Biochemist: The target is a regulatory protein from Streptomyces, possibly just one domain of it.

Target sequence: MPLMRATHCPVAQPVLANAGLAGRRRNRQPRIESLAYSFTLPGEPHCAATARTAIRSALDVHGLAPYADLAVLAATELIGTAVKLTPDRELYLSLRYRMGALRLVLWDQHPRHTDPDDVSLCTERRRSALWLLAACVSDCGGEWGTSEAEPPQRGVKSWAVLPCRSPELGPGAQDRGRMRA

Starting minibinder sequence: MVSLERLLEFVKEAREVEKDNPLMVEFLDEAEREAKTPKDVKEYVKKFRYAAKVASEKFKKLYEKYLG

Predicted starting complex, target first:
Amino acid sequence: MPLMRATHCPVAQPVLANAGLAGRRRNRQPRIESLAYSFTLPGEPHCAATARTAIRSALDVHGLAPYADLAVLAATELIGTAVKLTPDRELYLSLRYRMGALRLVLWDQHPRHTDPDDVSLCTERRRSALWLLAACVSDCGGEWGTSEAEPPQRGVKSWAVLPCRSPELGPGAQDRGRMRA
Amino acid sequence: MVSLERLLEFVKEAREVEKDNPLMVEFLDEAEREAKTPKDVKEYVKKFRYAAKVASEKFKKLYEKYLG
Repeated sequence: MPLMRATHCPVAQPVLANAGLAGRRRNRQPRIESLAYSFTLPGEPHCAATARTAIRSALDVHGLAPYADLAVLAATELIGTAVKLTPDRELYLSLRYRMGALRLVLWDQHPRHTDPDDVSLCTERRRSALWLLAACVSDCGGEWGTSEAEPPQRGVKSWAVLPCRSPELGPGAQDRGRMRA
Repeated sequence: MVSLERLLEFVKEAREVEKDNPLMVEFLDEAEREAKTPKDVKEYVKKFRYAAKVASEKFKKLYEKYLG
């Protein structure tokens, strides 16, 4: 029976004998593809400022700083709408890079409606409240949506997909045709 | 750079143009209430740029006049 030597993490010692090409890059930035952050936020007006700082930091360290203004604007609208419609309840915000785009998802604790007509009215109210998000994702050729979470989950998920076709140049460089019309 | 005074002049006129649009009026009221620093003003100008892309032609002209 092997004795436990639990005074340190058993996974791996930090062996620097061979740093490999990836480890030798002096580039300490995580890969763009590994961008995956999640935050639990209070449902209070101030939480958007904290989220903005966290999002800018995450994008900077993953080499997506040119997209920070757009992502922060989208997150601010998602959070602000949730705080307005479901105040004082915790929020879940995720930021991920997938398939060449940033994906923001905000999950709130909005009460479930049992009457389908009420579900439709609530969804339309939320879509109207997110009009500025809609404008900004349309400007970058992205997508957005909002819907009740799938049972047995509760709450509403609202989301935006922001294409990152030129990670170093930002959203404007890829979509000049849209800016000129 | 857009000054706070210039932003507030825009908000005053835009509110009249958008008086029948409750969501835009709410947004304009928020800007008037919350914009205090030059950084705040910059952020609201960016937001109003996106709003102008989907707003009325009158609103877009006001944006260009005051903030563009």

Structural biologist: The structures and effects we discuss are all predictions from a structural model, and none has been verified by measurement.

Biochemist: In the first step, how does the binder's Phe27→Asp variant stack up against the parent sequence?

Structural biologist: Roughly level in predicted binding, so the parent stays. Phe27, in the binder's second helix, rests against the target's Trp131 and Leu132. With Asp the binder adopts a different pose, hydrogen bonding to the target's Ser38, backbone included, and forming a salt bridge with its Arg96. The tie therefore doesn't show that Asp suits the original greasy site.

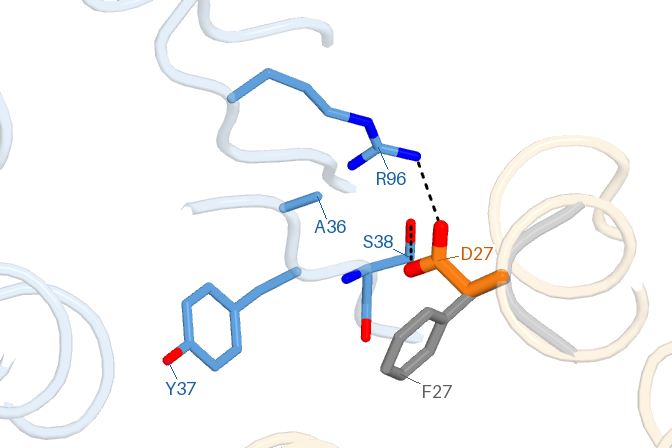
Phe27→Asp near the target's Ser38 and Arg96, with the old binder laid onto the new pose, the old side chain gray, the new one orange and target residues blue. Here and below, any dashes link polar atoms that lie close in one sampled model; some don't hold up in repeat predictions, and the text doesn't count them.

Biochemist: Is there any binding benefit from Leu23→Met?

Structural biologist: None, it's a predicted liability. Leu23, also in the second helix, lies against the target's Ser128 and Trp131. Met is similarly hydrophobic, yet the model no longer places the binder reliably, and the contacts don't say why.

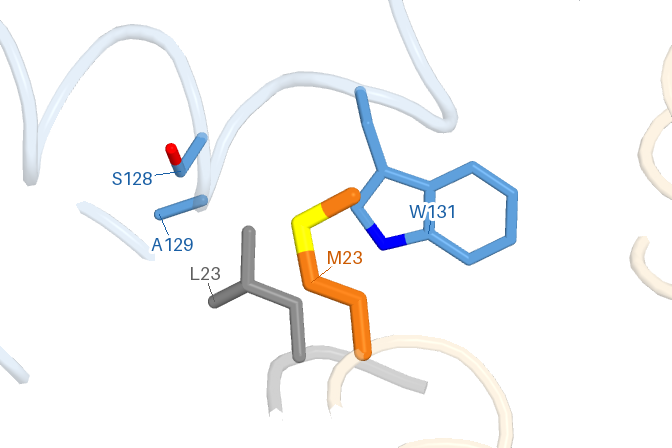
Leu23→Met beside the target's Ser128 and Trp131.

Biochemist: Suppose Glu26→Asp were present. Would the binder be poorer?

Structural biologist: No, it's predicted to be about as good, and the parent stands. Glu26, in the second helix, only grazes the target's Lys84, and the shorter Asp makes no lasting contact. So little is apparently lost.

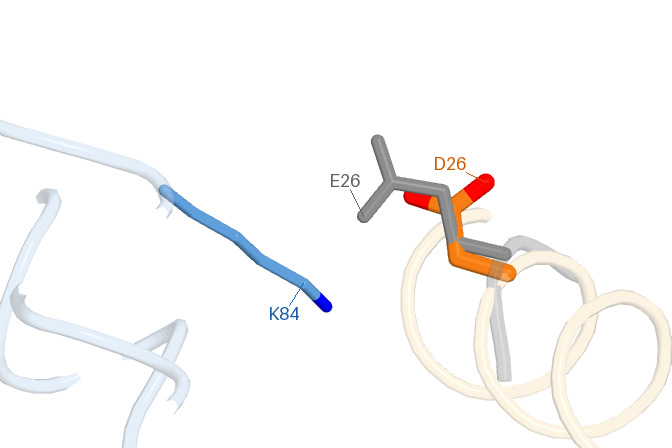
Glu26→Asp with the target's Lys84.

Biochemist: What is the expected effect of Leu23→Pro/Phe27→Trp/Tyr50→Phe/Glu64→Leu?

Structural biologist: It's expected to diminish binding, and the pose becomes uncertain. Tyr50, in the binder's third helix, spans the target's Leu73, Ala135, Cys136 and Asp139, while Glu64, in the fourth, has no regular partner. Proline may disturb the second helix, Trp adds bulk beside the target's Trp131, and Phe removes a hydroxyl, but I can't separate their effects.

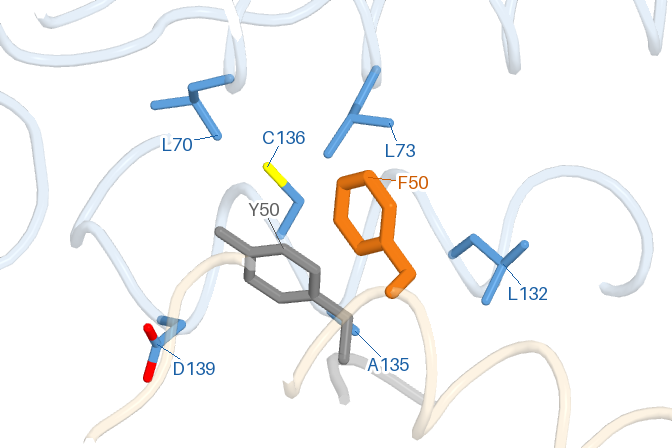
Tyr50→Phe among the target's Leu73, Ala135, Cys136 and Asp139.

Biochemist: Does Met24→Tyr/Lys47→Leu/Tyr50→Leu/Ala51→Tyr strengthen binding?

Structural biologist: No, predicted binding gets weaker, with no dependable pose. The binder's Met24 and Ala51 both touch the target's Trp131, where tyrosines might crowd each other. Its Lys47, in the third helix, contacts the target's Leu132 and forms a salt bridge with Glu77, which Leu cannot do. Position 50 also loses its ring, and any of these could contribute.

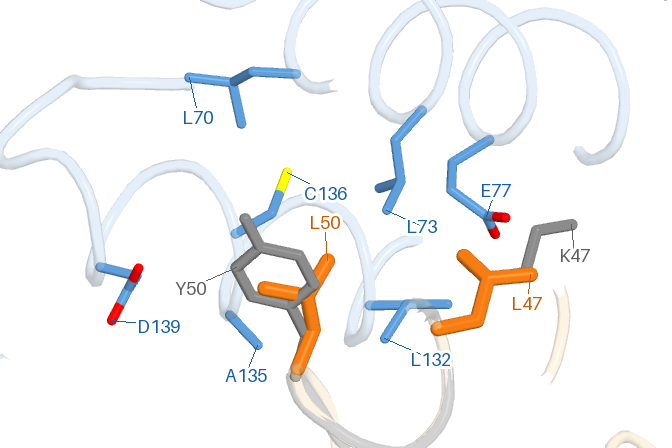
Tyr50→Leu and Lys47→Leu near the target's Leu73, Glu77 and Leu132, with the variant laid onto the earlier design's pose.

Biochemist: Does Leu23→Trp raise, lower or preserve binding?

Structural biologist: It lowers predicted binding. Leucine's fit against the target's Ser128 and Trp131 gives way to an unsettled pose. Since Met also fares worse, bulk alone seems an incomplete explanation.

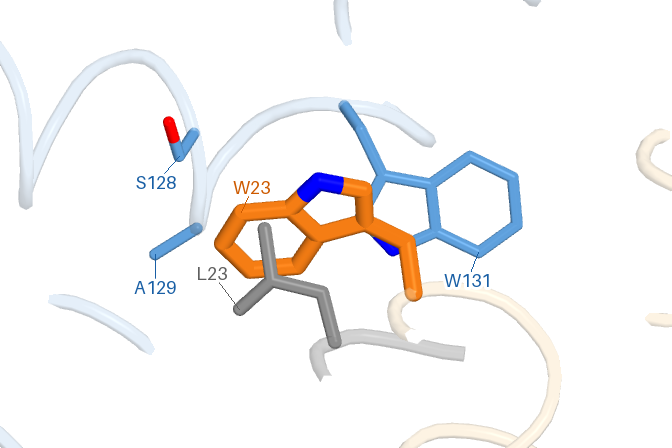
Leu23→Trp next to the target's Ser128 and Trp131.

Biochemist: How does Glu43→Leu compare with the parent sequence?

Structural biologist: Far ahead in predicted binding, and it becomes the parent sequence. Glu43, in the third helix, just brushes the target's Arg56, whereas Leu settles against its Arg52. Arginine has a hydrocarbon stretch beneath its charged tip, and I infer that a compact nonpolar neighbor gains more there than Glu does from a marginal contact.

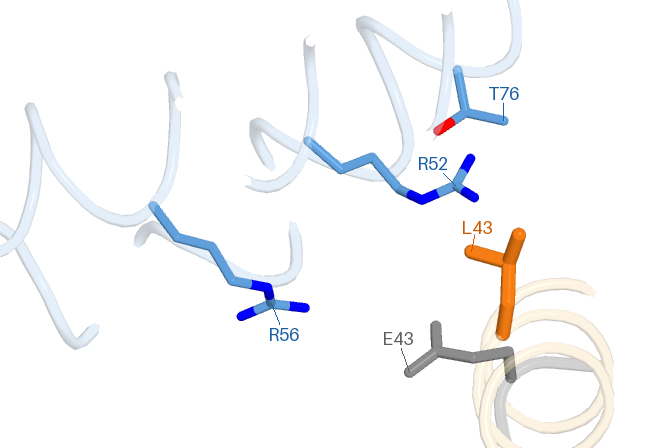
Glu43→Leu with the target's Arg52, Arg56 and Thr76.

Biochemist: Any benefit from Met24→Ile/Lys47→Thr/Tyr50→Lys/Val54→Tyr?

Structural biologist: None, it's a large predicted liability, and the binder has no convincing placement. In the parent, Met24 meets the target's Trp131, Val54 meets Trp131 and Ala135, and Lys47 lies along Leu73 and Leu132 while pairing with Glu77. These replacements reshape the packing around Trp131, remove Lys47's charge and put a charge near Leu73 in place of Tyr50's ring. No single one can be blamed.

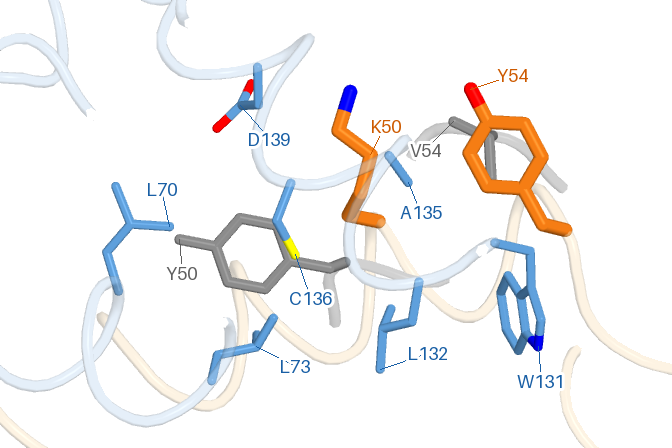
Tyr50→Lys and Val54→Tyr near the target's Leu73, Trp131, Ala135 and Asp139.

Biochemist: With Leu43→Arg, would this be a poorer binder?

Structural biologist: Yes, the model predicts a poorer one. Arg still lies against the target's Arg52, as Leu does, but brings positive charges close together. Repulsion probably offsets the packing.

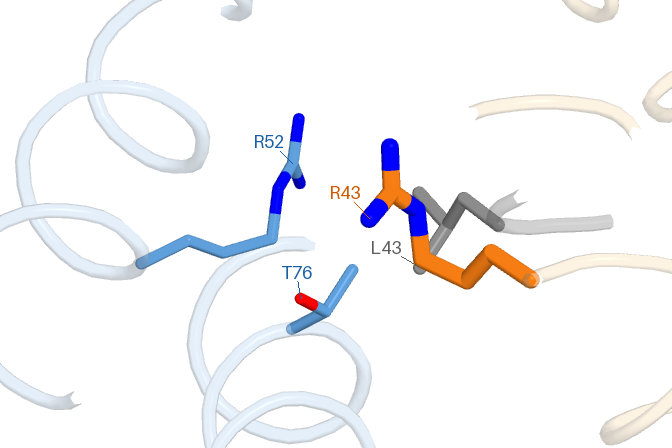
Leu43→Arg beside the target's Arg52 and Thr76.

Biochemist: In brief, what should we expect from Tyr50→Glu?

Structural biologist: Binding is expected to fall sharply. Tyr50 covers the target's Leu73, Cys136 and Asp139, and with Glu no trustworthy pose emerges. Trading a broad ring for a negative charge likely suits neither the nonpolar residues nor the acidic Asp139.

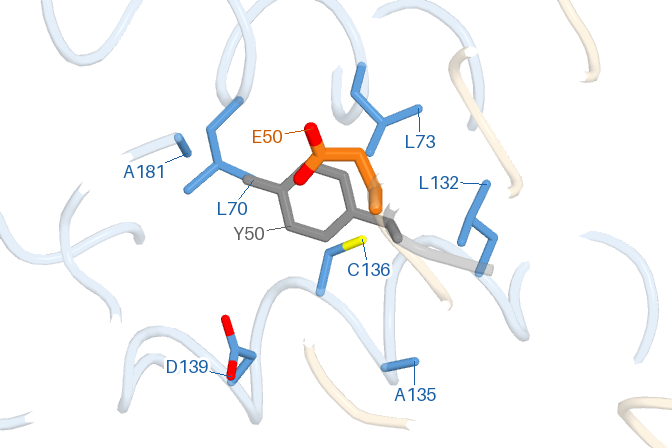
Tyr50→Glu among the target's Leu73, Cys136 and Asp139.

Biochemist: Does Leu23→Val/Leu43→Glu/Ala51→Leu/Lys53→Tyr make binding stronger?

Structural biologist: No, it's predicted to be much weaker, with the pose in doubt. Restoring Glu43 undoes the earlier gain, so it is a reasonable suspect. But Tyr also cannot keep the salt bridge from Lys53, in the third helix, to the target's Asp139, and positions 23 and 51 both change size beside the target's Trp131. Their shares are unknown.

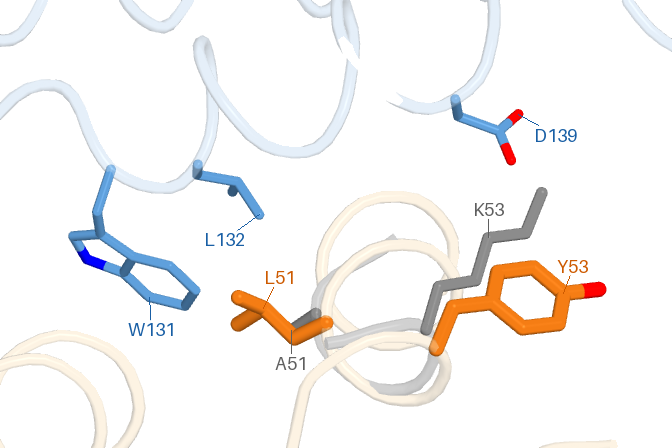
Lys53→Tyr and Ala51→Leu near the target's Trp131 and Asp139, with the variant laid onto the earlier design's pose.

Biochemist: Is binding raised, lowered or preserved by Leu43→Tyr?

Structural biologist: Greatly lowered, in the prediction. The ring touches the target's Leu73 instead of its Arg52. Taken with Glu and Arg, this suggests that position 43 prefers an uncharged side chain of moderate size, and that reaching a hydrophobic partner isn't enough.

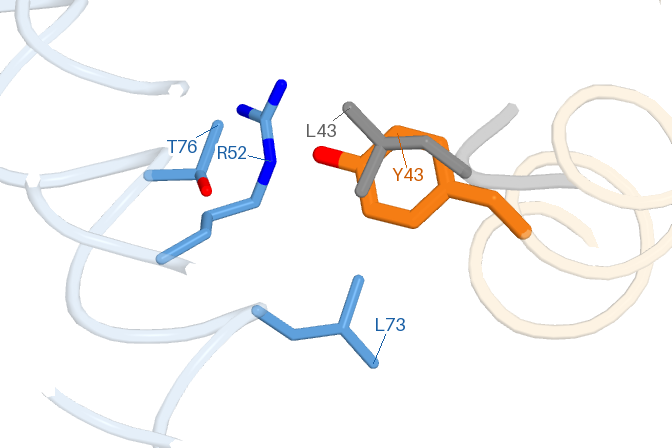
Leu43→Tyr with the target's Arg52, Leu73 and Thr76.

Biochemist: Where does Phe27→Leu stand against the parent sequence?

Structural biologist: Ahead in predicted binding, so Leu27 joins Leu43 in the parent. Phe touches the target's Trp131 and Leu132, while Leu keeps only Trp131. Perhaps the smaller hydrophobic side chain lets the helices seat more comfortably, though the contacts alone don't explain the gain.

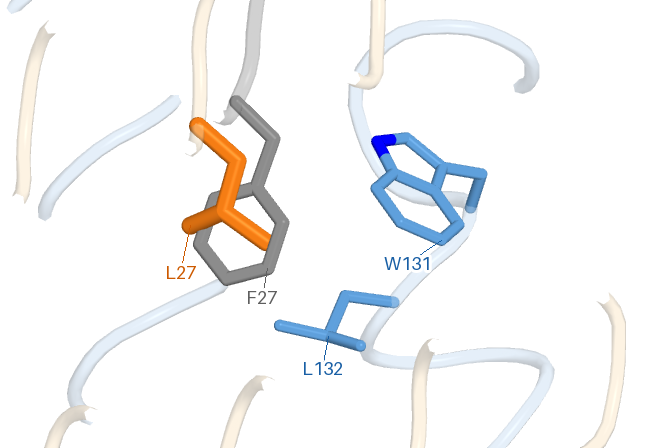
Phe27→Leu beside the target's Trp131 and Leu132.

Biochemist: Does Tyr50→Trp bring any benefit?

Structural biologist: No, it carries a heavy predicted cost. Trp retains tyrosine's contacts with the target's Leu73, Cys136 and Asp139 and also reaches Leu70. Touching more isn't necessarily fitting better. With Glu also faring badly, I suspect this site favors tyrosine's particular size and shape.

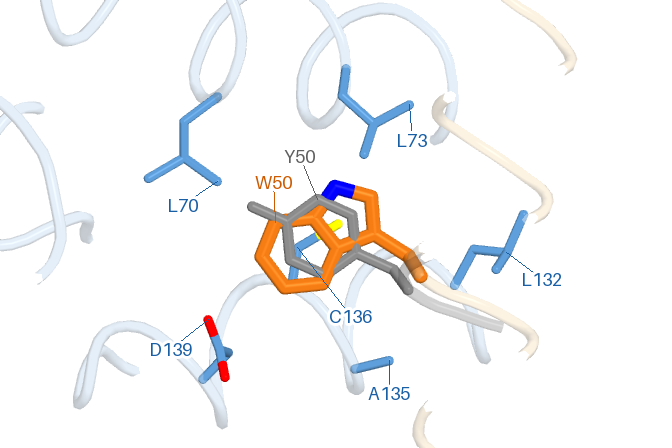
Tyr50→Trp among the target's Leu70, Leu73, Cys136 and Asp139.

Biochemist: Suppose we have Glu26→Met/Leu43→Trp/Lys47→Phe/Ala51→Leu. Is the binder poorer?

Structural biologist: Yes, far poorer by prediction, and its position is unresolved. In this parent, Glu26 forms a salt bridge with the target's Lys84, and Lys47 with its Glu77; neither Met nor Phe can do so. Larger side chains also replace Leu43, now only skimming the target's Arg52, and Ala51, against its Trp131. Lost charge pairing and crowding are both plausible.

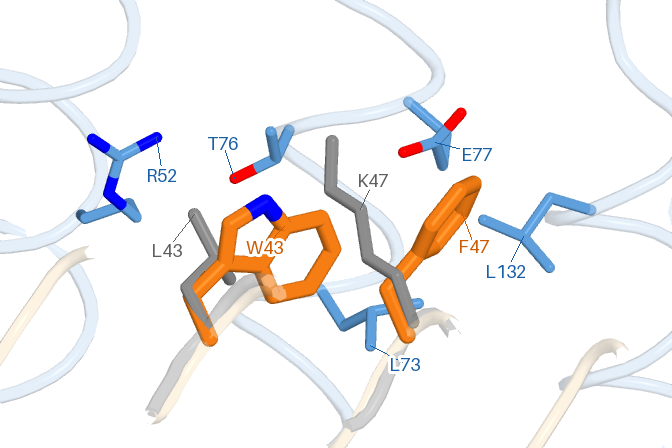
Lys47→Phe and Leu43→Trp near the target's Arg52, Leu73 and Glu77, with the variant laid onto the earlier design's pose.

Biochemist: What effect is expected from Leu23→Lys/Leu28→Phe/Lys42→His/Lys46→Leu?

Structural biologist: It's expected to enhance binding, and all four replacements are kept. In the third helix, Lys46 forms a salt bridge with the target's Asp69 but sits near its like-charged Arg56. Leu gives up both the bridge and that possible repulsion, lying against Asp69 and Leu73. His42 hydrogen bonds to Asp69, where Lys42 has no stable contact.

In the second helix, Lys23 keeps leucine's contacts with the target's Ser128 and Trp131, presumably through its hydrocarbon stem, and position 28 has no consistent target contact either way. The rearrangement around Asp69 is an appealing explanation, but no replacement is isolated.

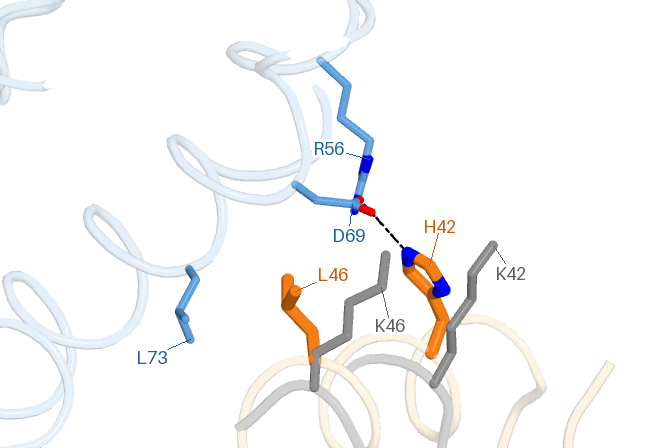
Lys46→Leu and Lys42→His with the target's Arg56, Asp69 and Leu73.

Biochemist: Which design is best overall?

Structural biologist: That one, which carries Leu23→Lys/Phe27→Leu/Leu28→Phe/Lys42→His/Glu43→Leu/Lys46→Leu. Its predicted binding is far better than the start's, and its modelled interface is confident.

Final sequence: MVSLERLLEFVKEAREVEKDNPKMVELFDEAEREAKTPKDVHLYVLKFRYAAKVASEKFKKLYEKYLG

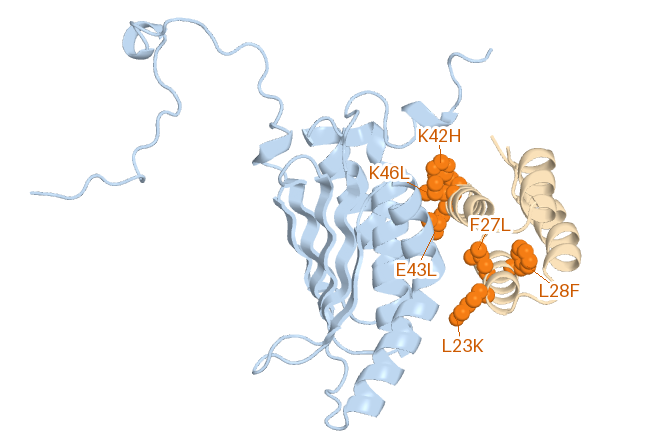
The whole final complex, with the target pale blue, the binder pale orange and side chains that differ from the start as orange spheres.

Biochemist: So what does this target want from a binder?

Structural biologist: The predictions favor two binder helices laid against a helical patch of the target. The binder's Lys23, Met24, Leu27, Ala51 and Val54 surround the target's Trp131 with aliphatic surface, and Leu beats Phe at 27. Single replacements most clearly support Leu43 against the target's Arg52, and Tyr50 across its Leu73, Cys136 and Asp139.

The best design also meets the target's acidic residues, with the binder's Lys47 paired to Glu77, Lys53 to Asp139 and His42 to Asp69, while its Leu46 covers Asp69 and Leu73. Those choices, like Met24, Ala51 and Val54, are only varied in combination, so they are less certain.

The predictions argue against Glu, Arg or Tyr at binder position 43, against Glu or Trp at 50, and against Met or Trp at 23. Across the interface they favor well-fitted side chains and complementary charges over added bulk.